User: The target is ATP synthase subunit delta from Saprospiraceae.

Target sequence: MSVNKIAGRYAKSILDLATEKGLLDQVYNDIHTVATVCDNKDFSQFIKSPVINLDKKVSVFKSIFDGKLNSLTQKFLELLIQKGRDSIIPTICNSFIEQYKTLKKIRSARLITATNITDAEVNHIKSKFQSWLKEGETMELKQVIDPSIIGGYIFQMEGRQIDATAKRNLESMKTGLYDSSYTNLVIKS

Starting minibinder sequence: MSRKVKRLYNKLLRQLRRNYDNKGTPAAQYGFLFLELELKMTMADMEITDEEMEAAPRRIHMAMLEVIANQ

Folding the sequences together gives this model.
């Protein structure tokens, strides 16, 4: 049985139980916290190390997350470490998040800007792309700051994007083409 | 129920009976929750069908509730 299927079953196990006990949103927030810690370079190297024994791994996990997680999430992580599945915790977290978003009909979107923008500007952009959502769907927007675009924005959702950046306009001027149509994707949903 | 799932069920039921001192208390409810989680995670590693993965936990859950109620 593949690692991805096993990770999916682990994720479904805590997802179903959290749903039954009314803890789903709390566990979802906890899983994001765990995923963020696993993205840390030093932690990633720690969890991959074969020379650190299981008792030490459990102790470090408890120390990092002490008082931060719902007890169901914390027990889940302890069991994963004890079963020798600590190396696939990032894969399990990603599977949980995907299954949660599928269950909740949440579409992930990214907004890339050169600098911080106001909440009013964010909401204006969100309303502009509301038509990309199907009935019953909601948007979860992640803001990313990338000064290299100079100005404007890039909006991305599920393989669709609009590039309305100053960087693209300058690149078009260098090629002798000034045509914003290259930043527009056909929207058919 | 497959033979593998039945063996796991009996093992966890024996552990439940050994480990519970209190019926219906918050401590017993958390113990049951964690045993159910451990069962699902143990089955996740098994070479079983998705049907078996979904079907067996309900029967085990009800048996665990009976053990808690009778402690």
């Amino acid at each position: 049985m593949s690692v991805n299927k096993i990770a999916g079953r682990y994720a479904k196990s805590i997802l179903d139980l959290a749903t039954e006990k009314g803890l789903l949103d709390q566990v979802y927030n906890d899983i994001h916290t765990v995923a963020t810690v696993c993205d840390n370079k030093d932690f990633s190297q720690f969890i991959k190390s074969p020379v650190i024994n299981l008792d030490k791994k459990v102790s470090v996990f408890k120390s990092i997350f002490d008082g931060k997680l719902n007890s169901l999430t914390q027990k889940f992580l302890e069991l994963l470490i004890q079963k020798g599945r600590d190396s696939i915790i990032p894969t399990i977290c990603n599977s949980f998040i995907e299954q949660y978003k599928t269950l909740k009909k949440i579409r992930s979107a990214r907004l890339i800007t050169a600098t911080n923008i106001t909440d009013a500007e964010v909401n204006h952009i969100k309303s502009k792309f509301q038509s990309w959502l199907k009935e019953g769907e909601t948007m979860e927007l992640k803001q990313v700051i990338d000064p290299s675009i100079i100005g404007g924005y890039i909006f991305q959702m599920e393989g669709r994007q609009i590039d309305a950046t100053a960087k693209r306009n300058l690149e078009s001027m260098k090629t002798g083409l000034y045509d914003s149509s290259y930043t527009n994707l056909v929207i058919k949903s | 129920m497959s033979r593998k799932v039945k063996r796991l069920y009996n093992k966890l039921l024996r552990q439940l009976r050994r480990n519970y001192d209190n019926k219906g208390t918050p401590a017993a409810q958390y113990g049951f929750l964690f045993l159910e989680l451990e069962l699902k995670m143990t089955m996740a590693d098994m070479e079983i069908t998705d049907e078996e993965m979904e079907a067996a936990p309900r029967r085990i859950h009800m048996a665990m509730l009976e053990v808690i109620a009778n402690q």

Model: All structures here are computed, and the effects on binding are estimates drawn from them that no experiment has tested.

User: What happens with Ala44→Phe in the binder's second helix?

Model: This variant is inferior by the score to the starting design, which remains our reference. Ala44 rests against target Arg9 and Tyr10, whereas with phenylalanine the binder has no reliably predicted placement. The space probably suits a methyl group better than an aromatic ring.

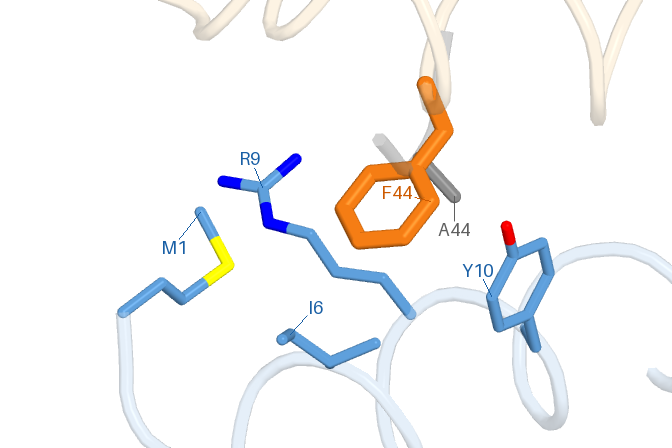
Ala44→Phe, with the old side chain gray, the new one orange, and target Met1, Ile6, Arg9 and Tyr10 blue. Throughout, dashed lines are the polar contacts of just the one model drawn; the discussion ignores those that don't recur across predictions.

User: What about Leu33→Gly in the same helix?

Model: The score is about level, so the reference stays. Leu33 lies against target Leu17, Lys21 and Leu72, while glycine only grazes Leu17. Other contacts shift: binder Leu37 trades target Lys75 for Ser13, and binder Met53 reaches target Arg9. These adjustments may offset the missing side chain.

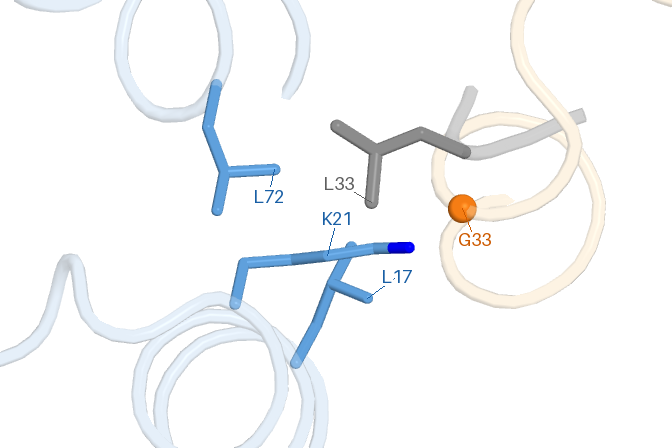
Leu33→Gly beside target Leu17, Lys21 and Leu72.

User: And Phe34→Tyr, one position along?

Model: It scores much like the reference and is not kept. Phe34 contacts target Ser71 and Lys75. Tyrosine preserves the Lys75 packing and forms a hydrogen bond to Ser71, so the added hydroxyl seems tolerated without offering a clear advantage.

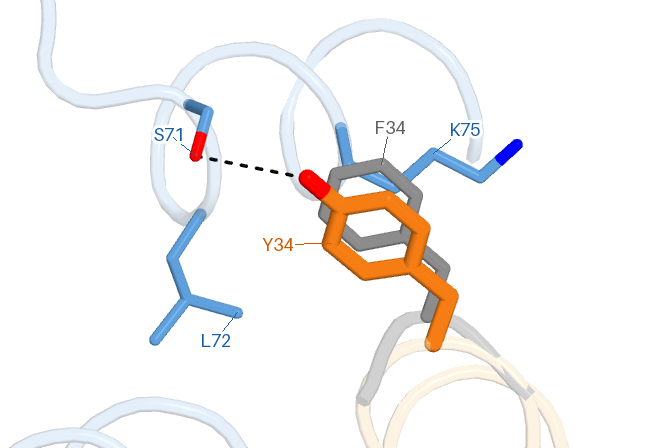
Phe34→Tyr with target Ser71, Leu72 and Lys75.

User: How does Met46→Val fare, in the loop after the second helix?

Model: By the score it is far inferior, and methionine stays. The backbone of Met46 hydrogen-bonds to target Arg9, but the valine variant yields no dependable binding arrangement. Valine branches close to the backbone and might disfavor the loop shape that presents this bond.

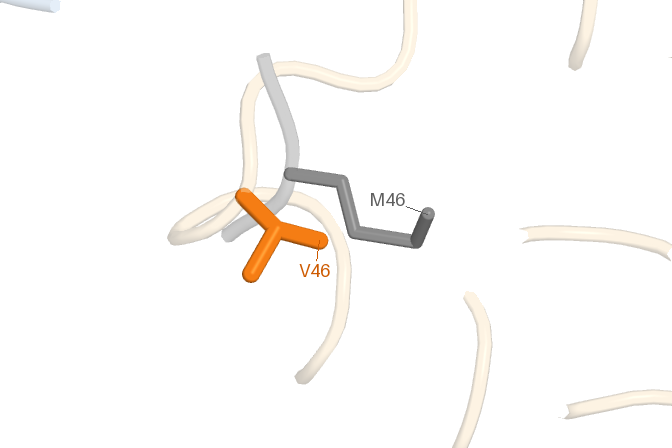
Met46→Val laid onto the reference's pose, with no target residue close enough to draw.

User: What does Pro57→Ile do in the third helix?

Model: This replacement is superior by the score and gives a new reference. Neither residue maintains contact with the target. Elsewhere, binder Lys4 comes near target Lys83, a pairing of like charges that does not explain the gain. Proline tends to disrupt helices, so isoleucine may steady the binder's own fold.

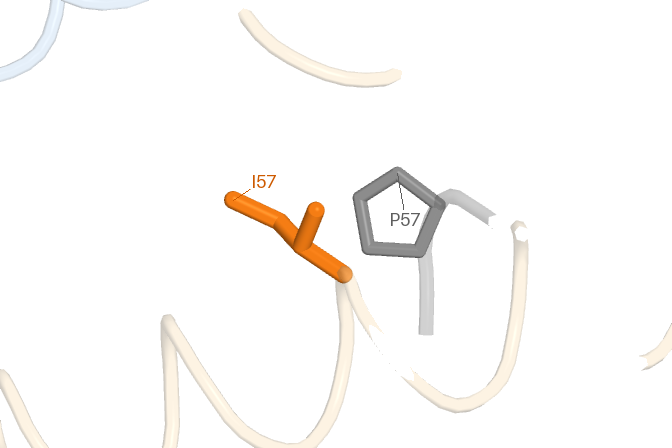
Pro57→Ile, with no target residue near enough to show.

User: How about Asp50→Glu, also in the third helix?

Model: The variant is inferior by the score and is set aside. In the reference, Asp50 forms salt bridges with target Lys5 and Arg9, while glutamate retains only the one to Arg9. Since the charge is unchanged, the shorter side chain probably positions it better between these partners.

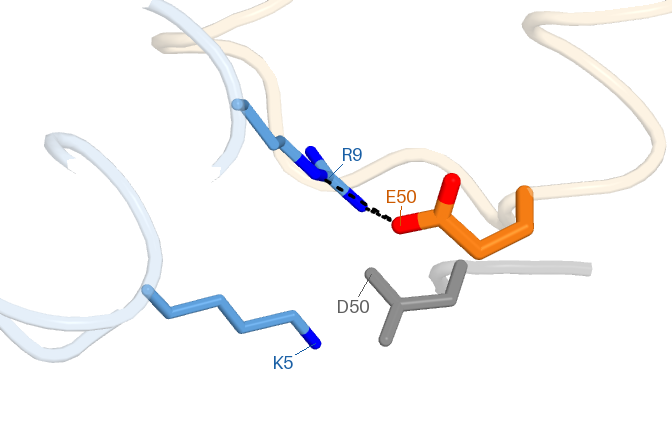
Asp50→Glu with target Lys5 and Arg9.

User: What comes of Lys40→Leu in the second helix?

Model: It is far inferior by the score, so lysine remains. Lys40 only brushes target Ser13, Leu17 and Glu20, yet with leucine the predicted placement becomes uncertain. Such light contacts hardly explain the drop, though a flexible positive side chain may suit this partly polar, acidic patch.

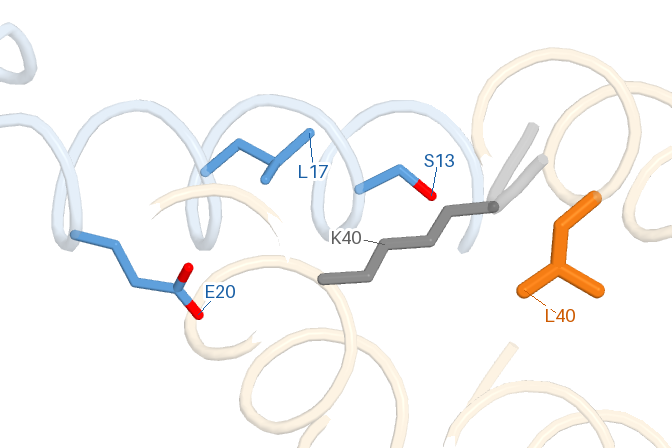
Lys40→Leu laid onto the reference's pose, near target Ser13, Leu17 and Glu20.

User: And Leu37→Tyr, a helical turn earlier?

Model: The score marks it as inferior, leaving the reference unchanged. Leu37 nestles among target Ile14, Leu17, Lys75, Phe76 and Leu79. Tyrosine keeps Ile14 and Leu17 and adds Ser13, but loses the rest. Its larger, polar-tipped ring seems a poor fit for this mostly hydrophobic groove, and a new salt bridge from binder Lys40 to target Asp16 does not make up the difference.

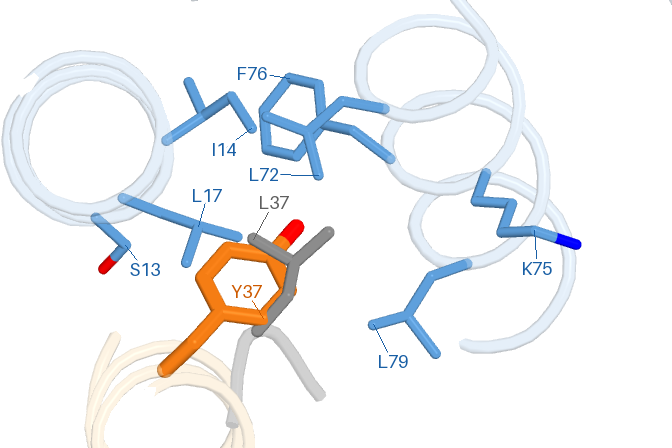
Leu37→Tyr among target Ser13, Ile14, Leu17, Leu72, Lys75, Phe76 and Leu79.

User: What about Lys23→Pro, in the loop before the second helix?

Model: Superior by the score, this variant becomes the reference, with Ile57 carried along. Position 23 has no lasting target contact before or after, although binder Asp45 gains a salt bridge to target Lys83. Proline restricts backbone motion and may help this loop position the binding helix.

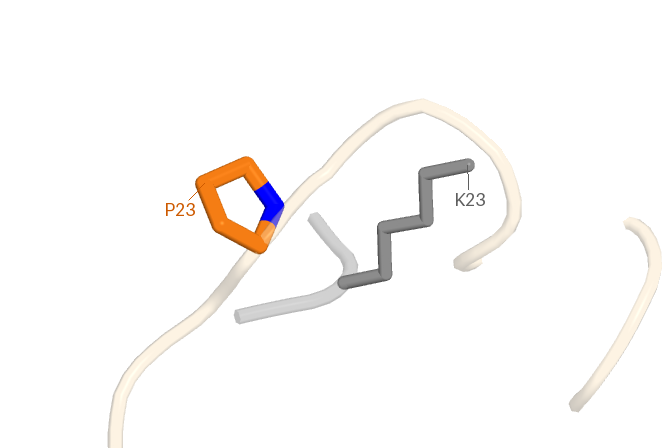
Pro23 in place of Lys23, with no target residue close enough to draw.

User: With Pro23 present, how does Lys40→Leu compare?

Model: It is again far inferior by the score and is dropped. Lysine still skims target Ser13, Leu17 and Glu20, and leucine again leaves the complex without a trustworthy arrangement. The preference for lysine over leucine holds with either loop.

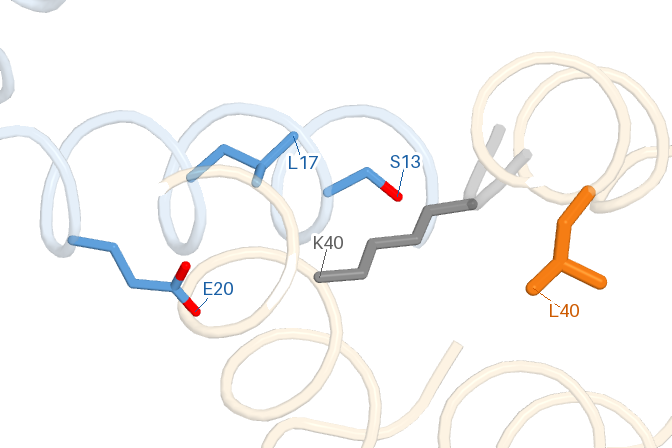
Lys40→Leu laid onto the reference's pose, with target Ser13, Leu17 and Glu20.

User: What happens with Thr49→Glu, just before the third helix?

Model: The score is essentially unchanged, and threonine stays. Thr49 lightly touches target Arg9, and glutamate makes only glancing contact with Lys5 and Arg9. Its charge suits those neighbors, but it forms no steady salt bridge. Gains elsewhere, including a bridge from binder Lys40 to target Glu20, bring no clear benefit.

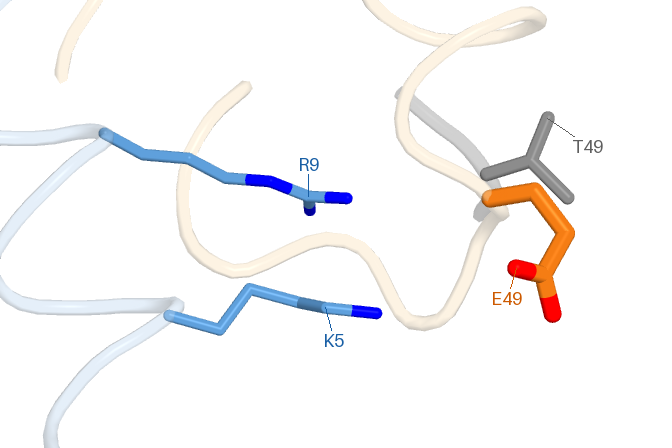
Thr49→Glu near target Lys5 and Arg9.

User: And Met46→Trp in that loop?

Model: This one is inferior by the score and is not retained. The backbone hydrogen bond to target Arg9 survives, but binder Asp45 loses its salt bridge to target Lys83. Together with the valine result, this suggests that side-chain shape here influences how the loop and its neighbors sit.

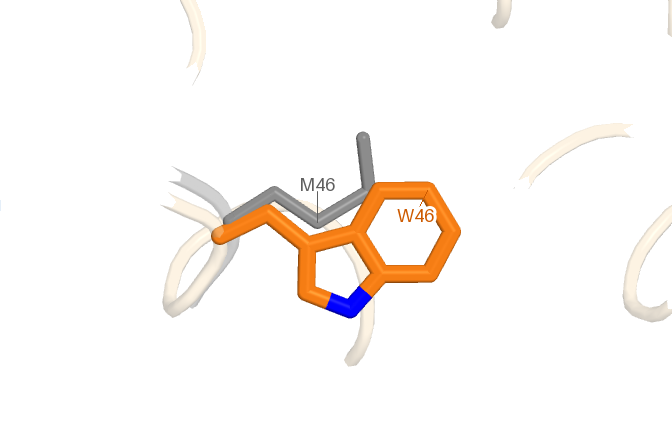
Met46→Trp, with no target residue near enough to show.

User: How does the neighboring Glu47→Leu fare?

Model: It roughly ties with the reference, which stands. Glu47 hydrogen-bonds to the backbone of target Met1, while leucine lies against that residue instead. Either a polar or a nonpolar contact appears acceptable at this end of the target chain.

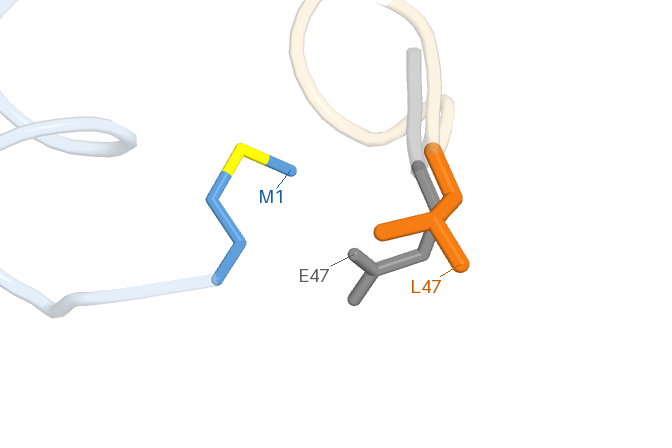
Glu47→Leu beside target Met1.

User: What about Asp45→Tyr, at the end of the second helix?

Model: By the score, the variant is far inferior, so aspartate remains. Asp45 hydrogen-bonds to target Tyr10 and forms salt bridges with Lys83 and Arg85. Tyrosine merely leans on Tyr10 and Arg85, and binder Met46 loses its backbone bond to target Arg9. A bulky neutral ring apparently cannot substitute for a compact negative group in this polar network.

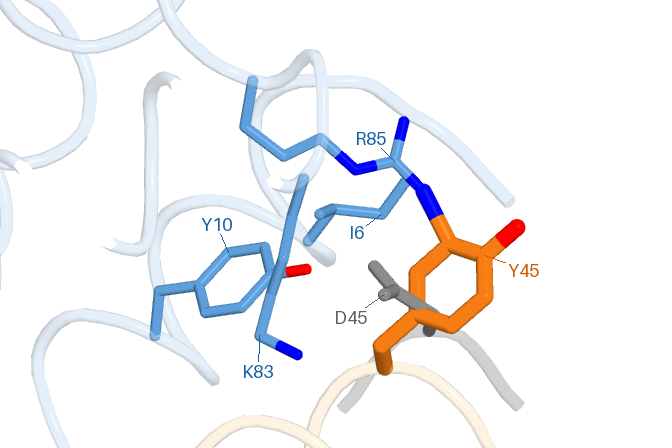
Asp45→Tyr with target Ile6, Tyr10, Lys83 and Arg85.

User: What does Leu37→Tyr do now that the reference carries Pro23?

Model: Here it is far inferior by the score, and leucine stays. Tyrosine again gives up target Lys75, Phe76 and Leu79 while contacting Ser13, Ile14 and Leu17. Binder Leu33 also loses target Leu72, and binder Phe34 loses target Ser71. Leucine seems better shaped to engage both walls of the groove.

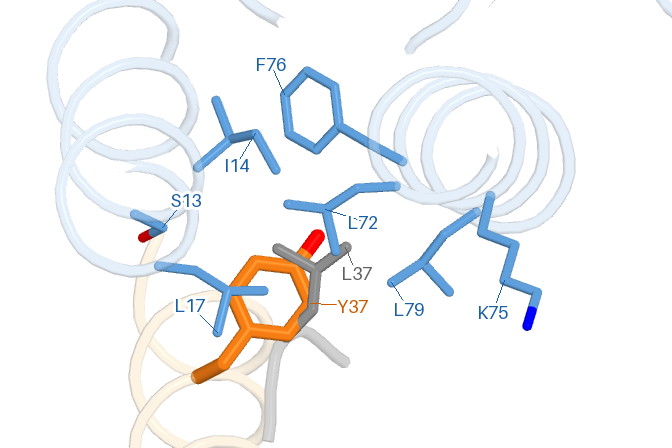
Leu37→Tyr with target Ser13, Ile14, Leu17, Leu72, Lys75, Phe76 and Leu79.

User: And Glu38→Ala, next to it?

Model: That replacement is far inferior by the score and is discarded. Glu38 packs against target Leu79, which alanine scarcely reaches. Glutamate's methylene groups may supply useful nonpolar surface, although this contact alone does not readily explain so large a drop.

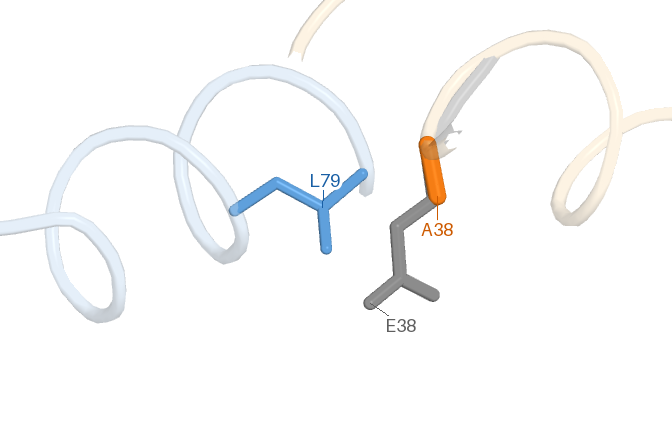
Glu38→Ala beside target Leu79.

User: How about Tyr30→Gln, earlier in the second helix?

Model: The variant is superior by the score and takes over as the reference. Tyr30 makes only faint contact with target Ser71, whereas glutamine hydrogen-bonds to it. The flexible amide probably meets this small polar residue more easily than the rigid ring can.

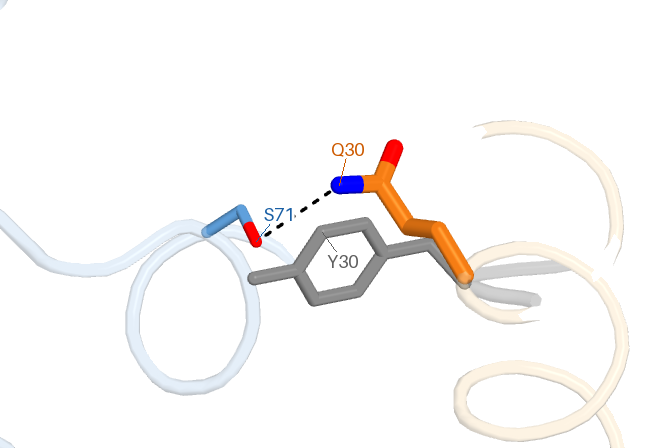
Tyr30→Gln beside target Ser71.

User: Which design is best overall?

Model: The one combining Pro57→Ile, Lys23→Pro and Tyr30→Gln. It is far superior to the start by the score, and its interface is predicted with confidence.

Final sequence: MSRKVKRLYNKLLRQLRRNYDNPGTPAAQQGFLFLELELKMTMADMEITDEEMEAAIRRIHMAMLEVIANQ

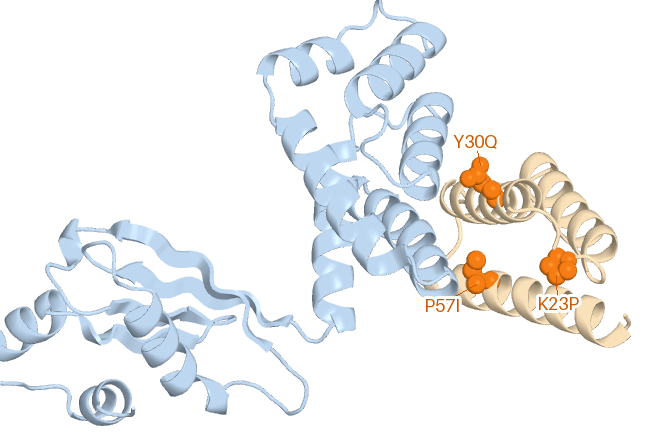
The whole final complex, with the target pale blue, the binder pale orange, and side chains that differ from the start as orange spheres.

User: What does this target want from a binder?

Model: The predictions favor a helix that lays nonpolar side chains along the target's helices. Binder Leu37 fills the groove around target Ile14, Leu17, Phe76 and Leu79, with binder Glu38 also reaching Leu79. Binder Met41 contacts target Tyr10, Phe76, Leu79 and Leu80, though no variant tests its contribution.

Around that core, they favor well-placed polar groups: short acidic side chains at binder position 45, facing target Tyr10, Lys83 and Arg85, and at 50, facing target Lys5 and Arg9, plus glutamine at 30 for target Ser71. The binder's loop holds target Arg9 through the backbones of Met46 and Ile48. Away from the interface, proline is preferred at loop position 23 and isoleucine at helical position 57.

Binder positions 33, 34, 47 and 49 tolerate the replacements tried. For predicted binding, the changes to avoid are aromatic rings at 37, 44 or 45, valine or tryptophan at 46, leucine at 40, trimming 38 to alanine, and lengthening the acid at 50.